User: The target is a MarR family winged helix-turn-helix transcriptional regulator from Pandoraea: MRADDSAGVSAAQAGVLFYLLHHDDALVGEVGAALHLSPSSMTGLANRMVNAGLLARHADAVDGRATRLSVTAAGRKAITRAREVLAELNARLHADFSEAELTVVARWLGNLQTQFPTDE

The starting design is a 68-residue minibinder: SLQVELILAYLSRRYNVNDPAETIAAARRGGAEETFRVLDRFERMAEREGDEDSLMLIYQARVITANN

The two are predicted to dock like this:
Amino acid sequence: MRADDSAGVSAAQAGVLFYLLHHDDALVGEVGAALHLSPSSMTGLANRMVNAGLLARHADAVDGRATRLSVTAAGRKAITRAREVLAELNARLHADFSEAELTVVARWLGNLQTQFPTDE
Amino acid sequence: SLQVELILAYLSRRYNVNDPAETIAAARRGGAEETFRVLDRFERMAEREGDEDSLMLIYQARVITANN
Repeated sequence: MRADDSAGVSAAQAGVLFYLLHHDDALVGEVGAALHLSPSSMTGLANRMVNAGLLARHADAVDGRATRLSVTAAGRKAITRAREVLAELNARLHADFSEAELTVVARWLGNLQTQFPTDE
Repeated sequence: SLQVELILAYLSRRYNVNDPAETIAAARRGGAEETFRVLDRFERMAEREGDEDSLMLIYQARVITANN
């Protein structure tokens, strides 16, 4: 299936959209810091995304020199497509690990308990 | 987070840098700062290889780490 390139997003653009999904109206500087982008790279990225109609720019109410970003309707559609790409990548990633390897990772992390019968 | 640590383990194996478990252990000890440092190293490798799939995973991991 061939996707429309004008509707596709780069990894960095997807990162911006995913961050703003949970941090609506964040400062440009906050987004750049979260993605480990230099200020100049983040400014360029934000400009391209605004020009593509994925983001809207607003002046900060407290500091009028600071800029905030919000996701447009078109940006929300791009999030849906990026999630689909990411779900496929994560499915392949999970398939690359054996059950034994996933169990080792879970044990090291302490976040997932291997379910062993322990209450007999 | 489990998702970030699975991504780190995957990247460690893909780029043959360290034992995946040791990469996860280092990120856990060093928190967000070390996690970002490790992801930055993998990003440079992925960019060099033109590995767009890994870059998607790296940016996912950055967002999750930033949310914590």

Where does it sit on the target?

Reply: It covers a largely helical surface. The binder's fourth helix lays Met56, Tyr59 and Val63 along a mostly nonpolar stretch that includes target Ala11, Gly15, Phe18, Leu86 and Leu89. Its first two helices meet the target between Asn90 and Leu109, and its third lies beside the loop carrying target His36. All structures and binding effects described here come from computation rather than measurement.

User: What does L55A do to the starting design?

Reply: It is predicted to strengthen binding. Binder position 55, on helix 4, only grazes target Ala11, whether it holds leucine or alanine. Along the same helix, Tyr59 moves from target Leu35 to Leu37, Arg62 leaves target Leu35, and Ala66 replaces Val63 against target Tyr19. The smaller side chain may let the helix settle differently. This mutant becomes the parent.

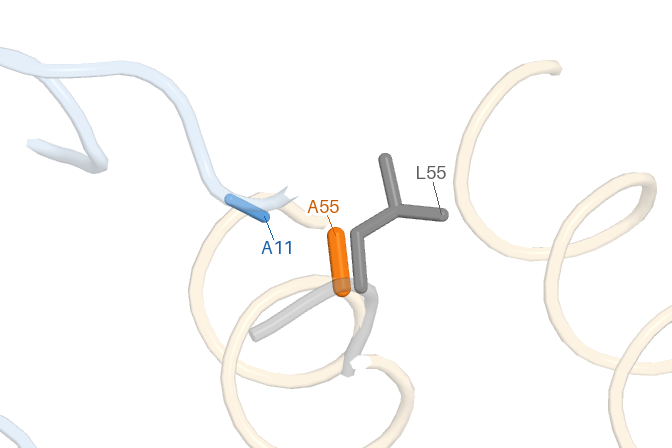
L55A beside target Ala11, with the old side chain in gray, the new one in orange and the target in blue. The close-ups each come from a single predicted structure, whose polar contacts are dashed; a bond that most other predictions lack is treated as absent in the text.

User: How does E22R compare with that parent?

Reply: Predicted affinity is about the same, so the parent stays. Neither side chain makes a lasting target contact from this spot on helix 2, which probably explains why reversing the charge matters little.

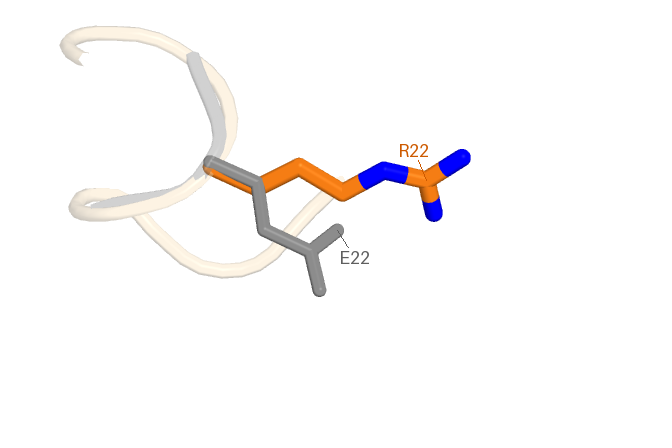
E22R, with the old binder laid onto the new pose and no target residue near enough to draw.

User: What about L6F?

Reply: Predicted affinity falls. Leu6, on binder helix 1, lightly brushes target Leu93, His94, Phe97, Leu102 and Val105. Phenylalanine brushes only Leu102 and Val105, and binder Glu5 loses target Leu109. A rigid ring may fit this space less well than branched leucine, which is kept.

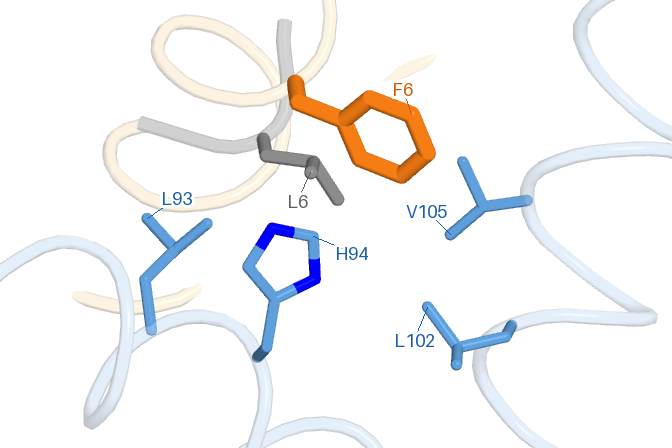
L6F among target Leu93, His94, Leu102 and Val105.

User: And R28T/A66R?

Reply: This mutant is expected to be a far weaker binder. In the parent, Arg28 on helix 2 lies against target Trp108 and Leu109, and Ala66 on helix 4 against target Tyr19 and Ala34. The mutant cannot be placed reliably, so its contacts are unknown. Lost reach at 28 or crowding at 66 could be responsible, and neither substitution is kept.

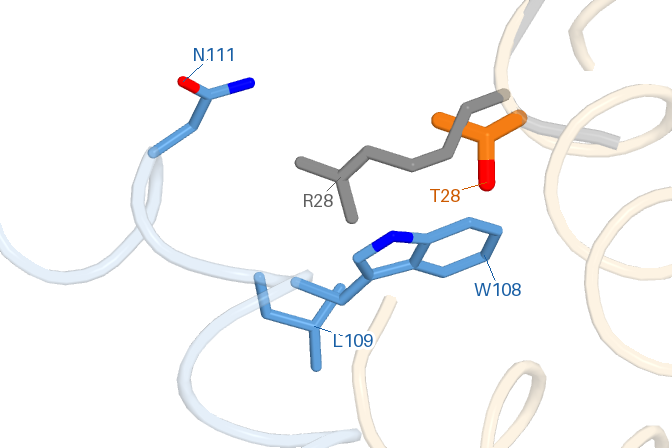
R28T laid onto the parent's pose, near target Trp108, Leu109 and Asn111.

User: What happens with R13M/L57S?

Reply: Predicted affinity falls sharply, and the parent stands. Arg13 on binder helix 1 forms a salt bridge with target Glu101, hydrogen-bonds to the backbone of Asp96 and rests on Phe97. Binder Leu57 covers target Leu89 and Leu93. Methionine cannot supply those polar interactions and serine offers little nonpolar surface, so either may hurt, but there is no trustworthy model of the mutant complex.

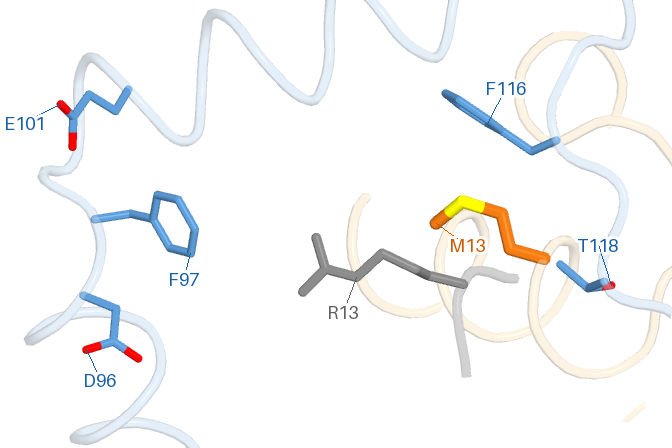
R13M with target Asp96, Phe97, Glu101, Phe116 and Thr118.

User: How does R28K/F36L fare?

Reply: The pair is predicted to be very damaging and is dropped. Binder Arg28 leans on target Trp108 and Leu109, while Phe36 on helix 3 meets target Leu35 and His36. Where the mutant sits is uncertain. Charge is preserved at one position and hydrophobicity at the other, which suggests that shape matters at one or both.

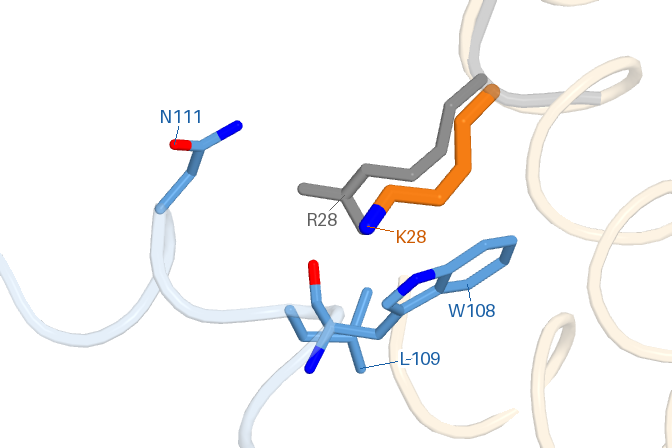
R28K laid onto the parent's pose, beside target Trp108, Leu109 and Asn111.

User: What does F36E do alone?

Reply: It is predicted to weaken binding greatly, leaving no dependable placement on the target. The ring that lies against target Leu35 and His36 gives way to a charged side chain, probably a poor partner for that leucine. Because this is a single substitution, it points directly to the value of binder Phe36, which stays.

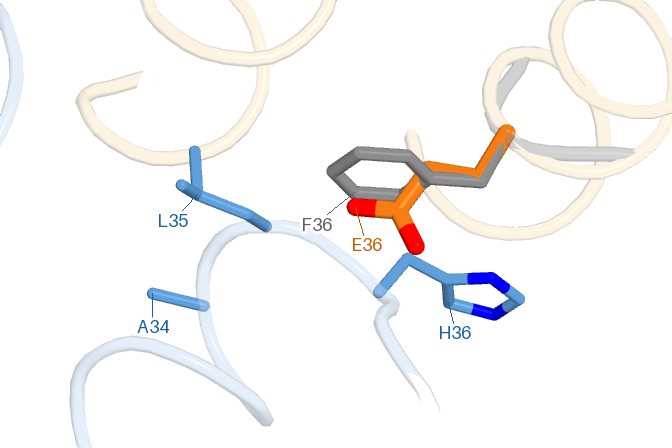
F36E laid onto the parent's pose, with target Ala34, Leu35 and His36.

User: What about I24L/Q60W?

Reply: The mutant is expected to be a weaker binder and is set aside. On binder helix 2, Ile24 touches target Trp108, whereas leucine finds no stable partner. On helix 4, tryptophan keeps Gln60's contact with target Leu86 but loses its hydrogen bond to Asn90. Binder Met56 also loses target Leu86. Either substitution could account for the decline.

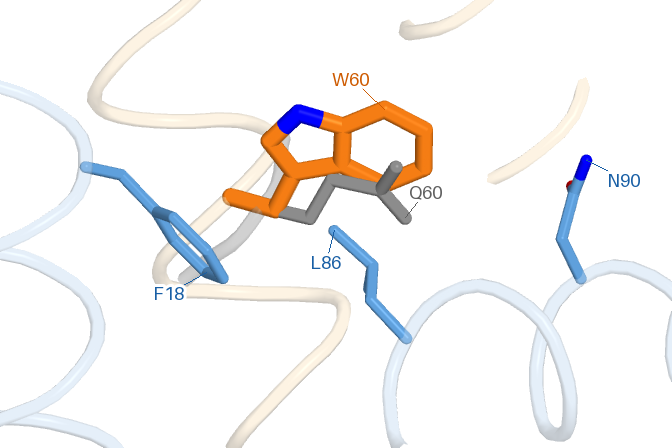
Q60W with target Phe18, Leu86 and Asn90.

User: And A55W?

Reply: Predicted affinity falls steeply. Tryptophan presses against target Ala11, which alanine only skims, but binder Tyr59 loses target Leu37 and binder Glu5 loses target Leu109. Alanine fares better here than both leucine and tryptophan, so bulk probably disturbs the seating of helix 4. The parent keeps Ala55.

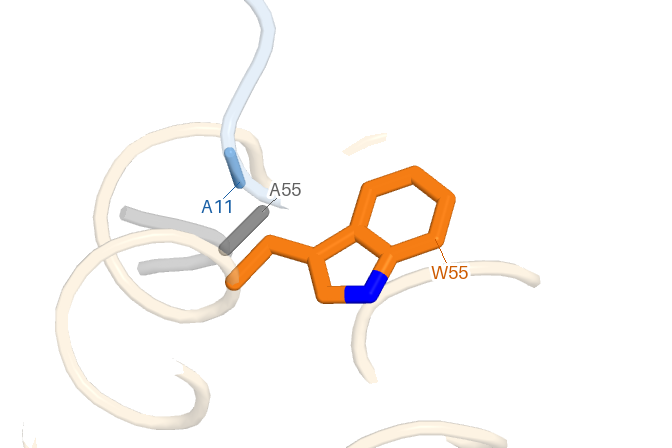
A55W next to target Ala11.

User: What comes of A25M/Y59I?

Reply: It is predicted to be tolerated, without a clear gain, so the parent is unchanged. Met25 on binder helix 2 reaches target Gly110 and Gln113, where alanine has no regular contact. Binder Ile59 keeps tyrosine's contacts with target Ala11, Ala12 and Gly15 but misses Leu37. The binder also shifts, and the gains and losses may cancel.

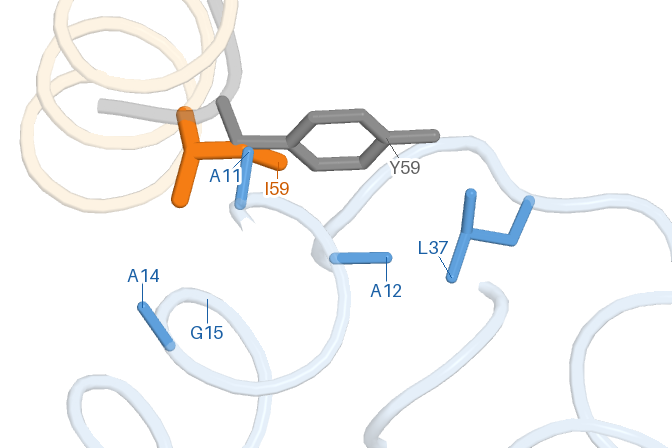
Y59I with target Ala11, Ala12, Ala14, Gly15 and Leu37.

User: How about D40M?

Reply: This substitution is predicted to be highly damaging and is not retained. Asp40 on binder helix 3 hydrogen-bonds to target His36. Methionine merely rests against that histidine, and binder Tyr59 loses target Leu37. A short polar side chain may suit this loop better, although new contacts appear elsewhere and the size of the drop is not well explained.

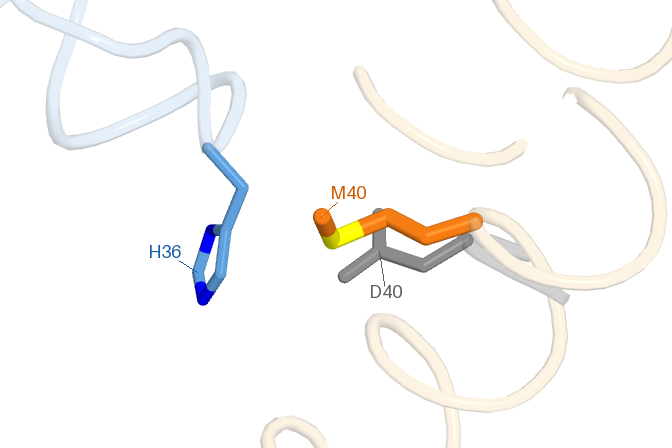
D40M beside target His36.

User: What does Y59W/N67L do?

Reply: Predicted affinity rises, and this mutant becomes the parent. Both positions are on binder helix 4. Trp59 keeps contact with target Ala11, Ala12 and Leu37 while giving up Gly15. Leu67 trades asparagine's hydrogen bond to target His23 for packing against Tyr19 and His22, whose rings plausibly suit a nonpolar neighbor. Binder Arg62 and Ala66 also gain target Leu35.

Neither substitution can be credited alone. The hydrogen bond from binder Asp40 to target His36 disappears here too, so its loss is unlikely to be the whole explanation for D40M.

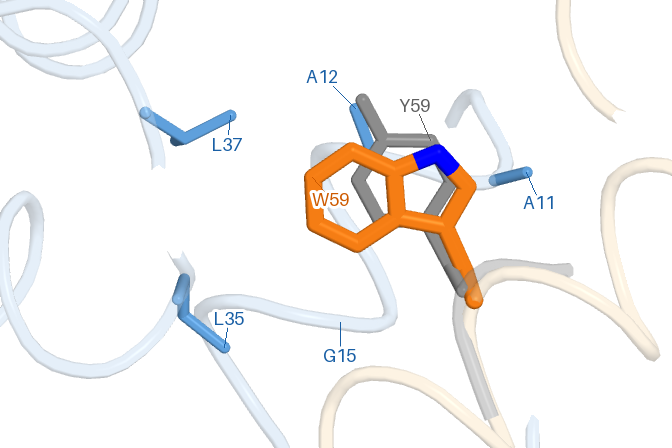
Y59W with target Ala11, Ala12, Gly15, Leu35 and Leu37.

User: And A32K/D53A on that parent?

Reply: The pair is predicted to be advantageous, and both substitutions are carried forward. Binder position 32, on helix 3, has no persistent target contact before or after. On helix 4, Ala53 stays against target Leu89 but gives up aspartate's salt bridge with Arg92.

The binder shifts, bringing its Leu2 onto target Leu102 and Thr103 and its Leu6 onto Leu102, while its Ala9 and Tyr10 leave target Phe97. The new seating of helix 1 may outweigh the lost salt bridge, though which substitution causes it is unresolved.

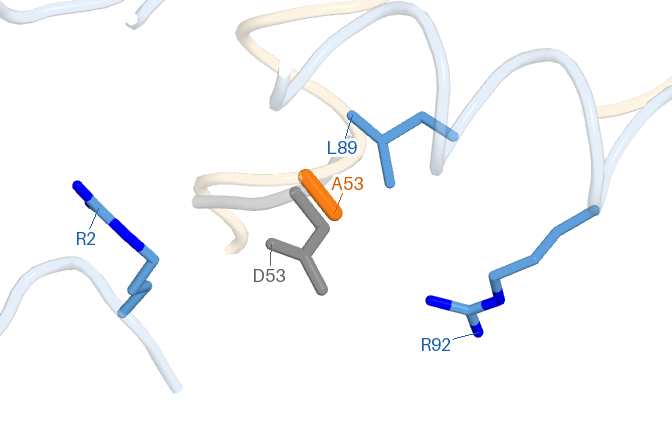
D53A with target Arg2, Leu89 and Arg92.

User: What is the effect of E33Y?

Reply: Predicted affinity hardly moves, and Glu33 stays. This residue on binder helix 3 only just reaches target His36, and tyrosine makes no consistent contact, so the ring apparently has nothing to engage.

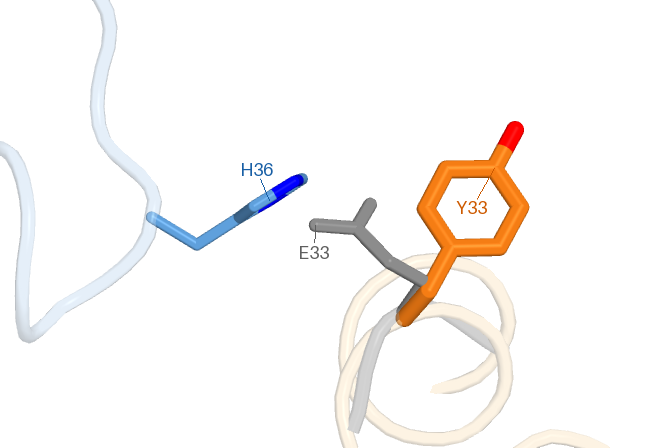
E33Y near target His36.

User: How does L67F do?

Reply: It is predicted to weaken binding. Phenylalanine retains leucine's contacts with target Tyr19 and His22 and adds His23, but neighboring binder Ala66 loses target Tyr19 and Leu35. The larger ring may gain its own contact at the expense of the helix end's fit. Leucine remains.

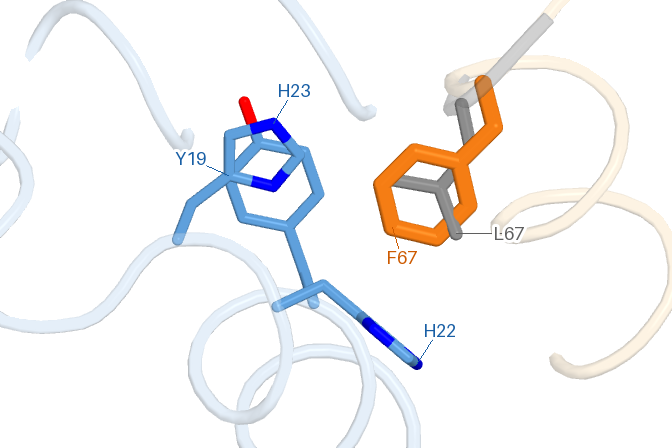
L67F against target Tyr19, His22 and His23.

User: What about E52S?

Reply: It is predicted to be tolerated, with no advantage over the parent, which stays. Glu52 on binder helix 4 touches target Ala3 in a loop, and serine lets that contact go. Elsewhere, binder Glu22 gains a hydrogen bond to target Gln113. The lost contact is probably either minor or offset.

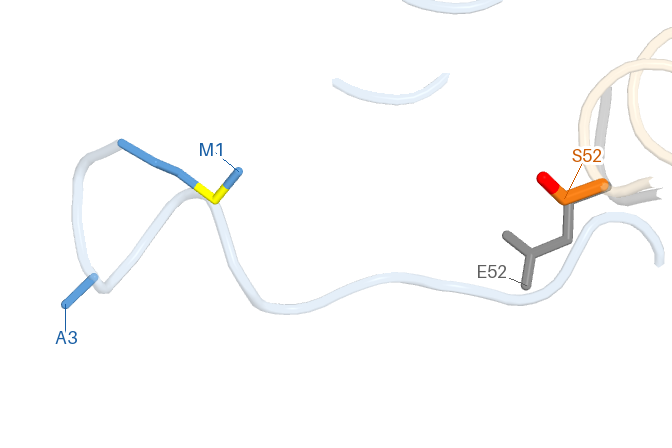
E52S with target Met1 and Ala3.

User: And L2E/L67N?

Reply: This mutant is expected to be a weaker binder, so both leucines are kept. Glu2 on binder helix 1 loses leucine's contacts with target Leu102 and Thr103, and binder Gln3 loses its hydrogen bond to target His94. Binder Asn67 regains the hydrogen bond to target His23 but leaves Tyr19 and His22. Reduced nonpolar packing is a likely cause, though the two effects cannot be separated.

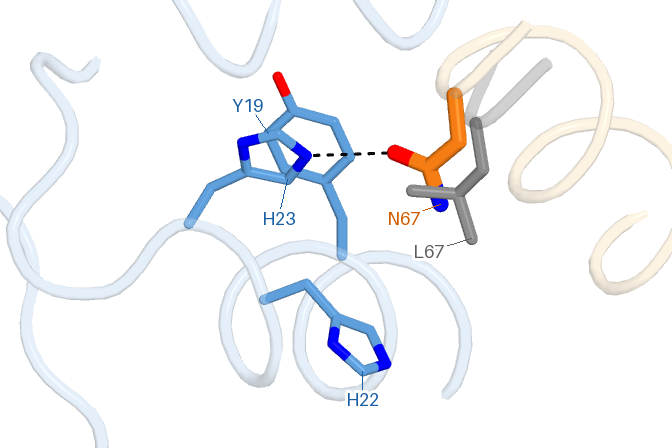
L67N with target Tyr19, His22 and His23.

User: What does E22Q do?

Reply: Predicted binding is essentially unchanged, and the parent stands. Glutamate and glutamine both make only glancing contact with target Gln113. Together with E22R, this suggests that charge at binder position 22 matters little.

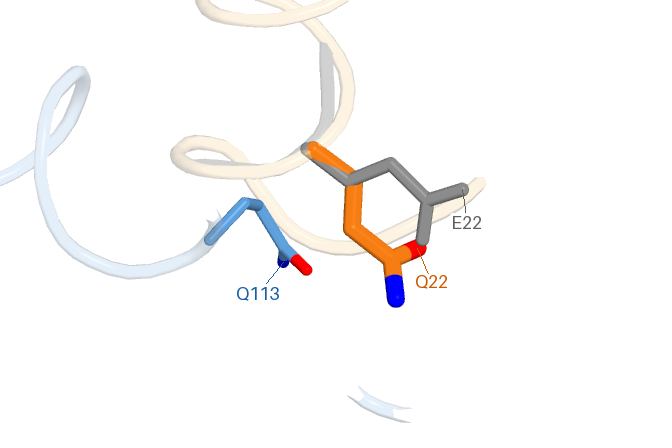
E22Q near target Gln113.

User: How does L57Y/A66L fare?

Reply: It is predicted to weaken binding severely and is not adopted. On binder helix 4, Tyr57 keeps leucine's contact with target Leu89, hydrogen-bonds to its backbone and reaches Leu93. Binder Leu66 keeps target Tyr19 and Ala34 but loses Leu35. That target leucine also loses its contact with binder Phe36 and its backbone hydrogen bond with binder Arg62. Extra bulk at either position may disturb the fit around it.

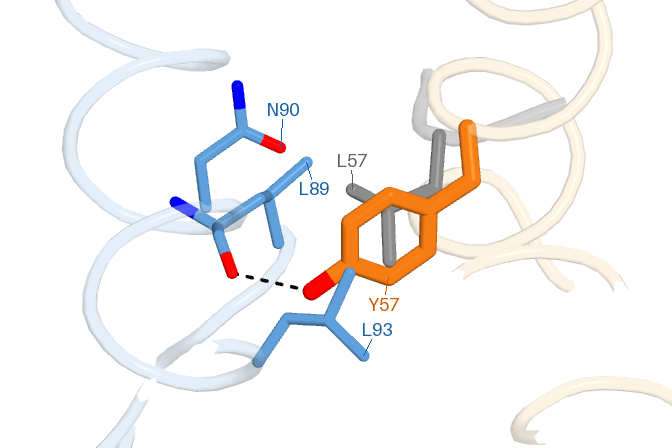
L57Y with target Leu89, Asn90 and Leu93.

User: Which design comes out best overall?

Reply: The parent carrying A32K/D53A/L55A/Y59W/N67L. It is expected to be a far stronger binder than the starting design, and its interface is predicted with confidence.

Its sequence is: SLQVELILAYLSRRYNVNDPAETIAAARRGGKEETFRVLDRFERMAEREGDEASAMLIWQARVITALN

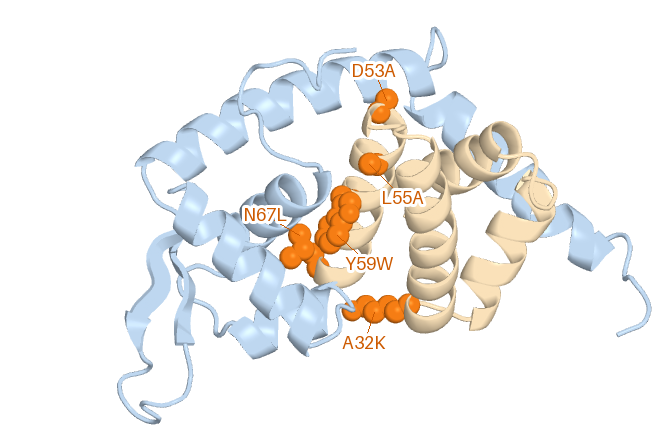
The whole final complex, with the target in pale blue, the binder in pale orange and the side chains that differ from the start as orange spheres.

User: What does this target want from a binder?

Reply: The predictions favor a closely fitting, mostly nonpolar face on helix 4. Binder Met56 spans target Ala11, Ala14, Ala82, Val85, Leu86 and Leu89. Binder Trp59 covers target Ala11, Ala12 and Leu37, Val63 meets target Gly15 and Phe18, and Leu67 lies against target Tyr19 and His22. Among these larger binder residues, alanine is favored at 55, and the best design also has it at 53 and 66.

Around that core, the favored design places aromatic Phe36 against target Leu35 and His36, keeps the short, polar Asp40, and sets Leu2 and Leu6 against target Leu102. Its Gln3 and Gln60 hydrogen-bond to target Asn90, and its Arg28 and Arg62 to the target's backbone. Binder positions 22, 33 and 52 tolerate the substitutions tried.

The predictions argue against bulk at binder position 55, phenylalanine at 6 or 67, glutamate at 36 and methionine at 40. Replacing binder Arg28 or Leu57, or enlarging Ala66, also looks risky, although that evidence comes only from paired substitutions. Overall, they favor side chains that let the neighboring residues stay seated, since an added contact often comes with losses elsewhere.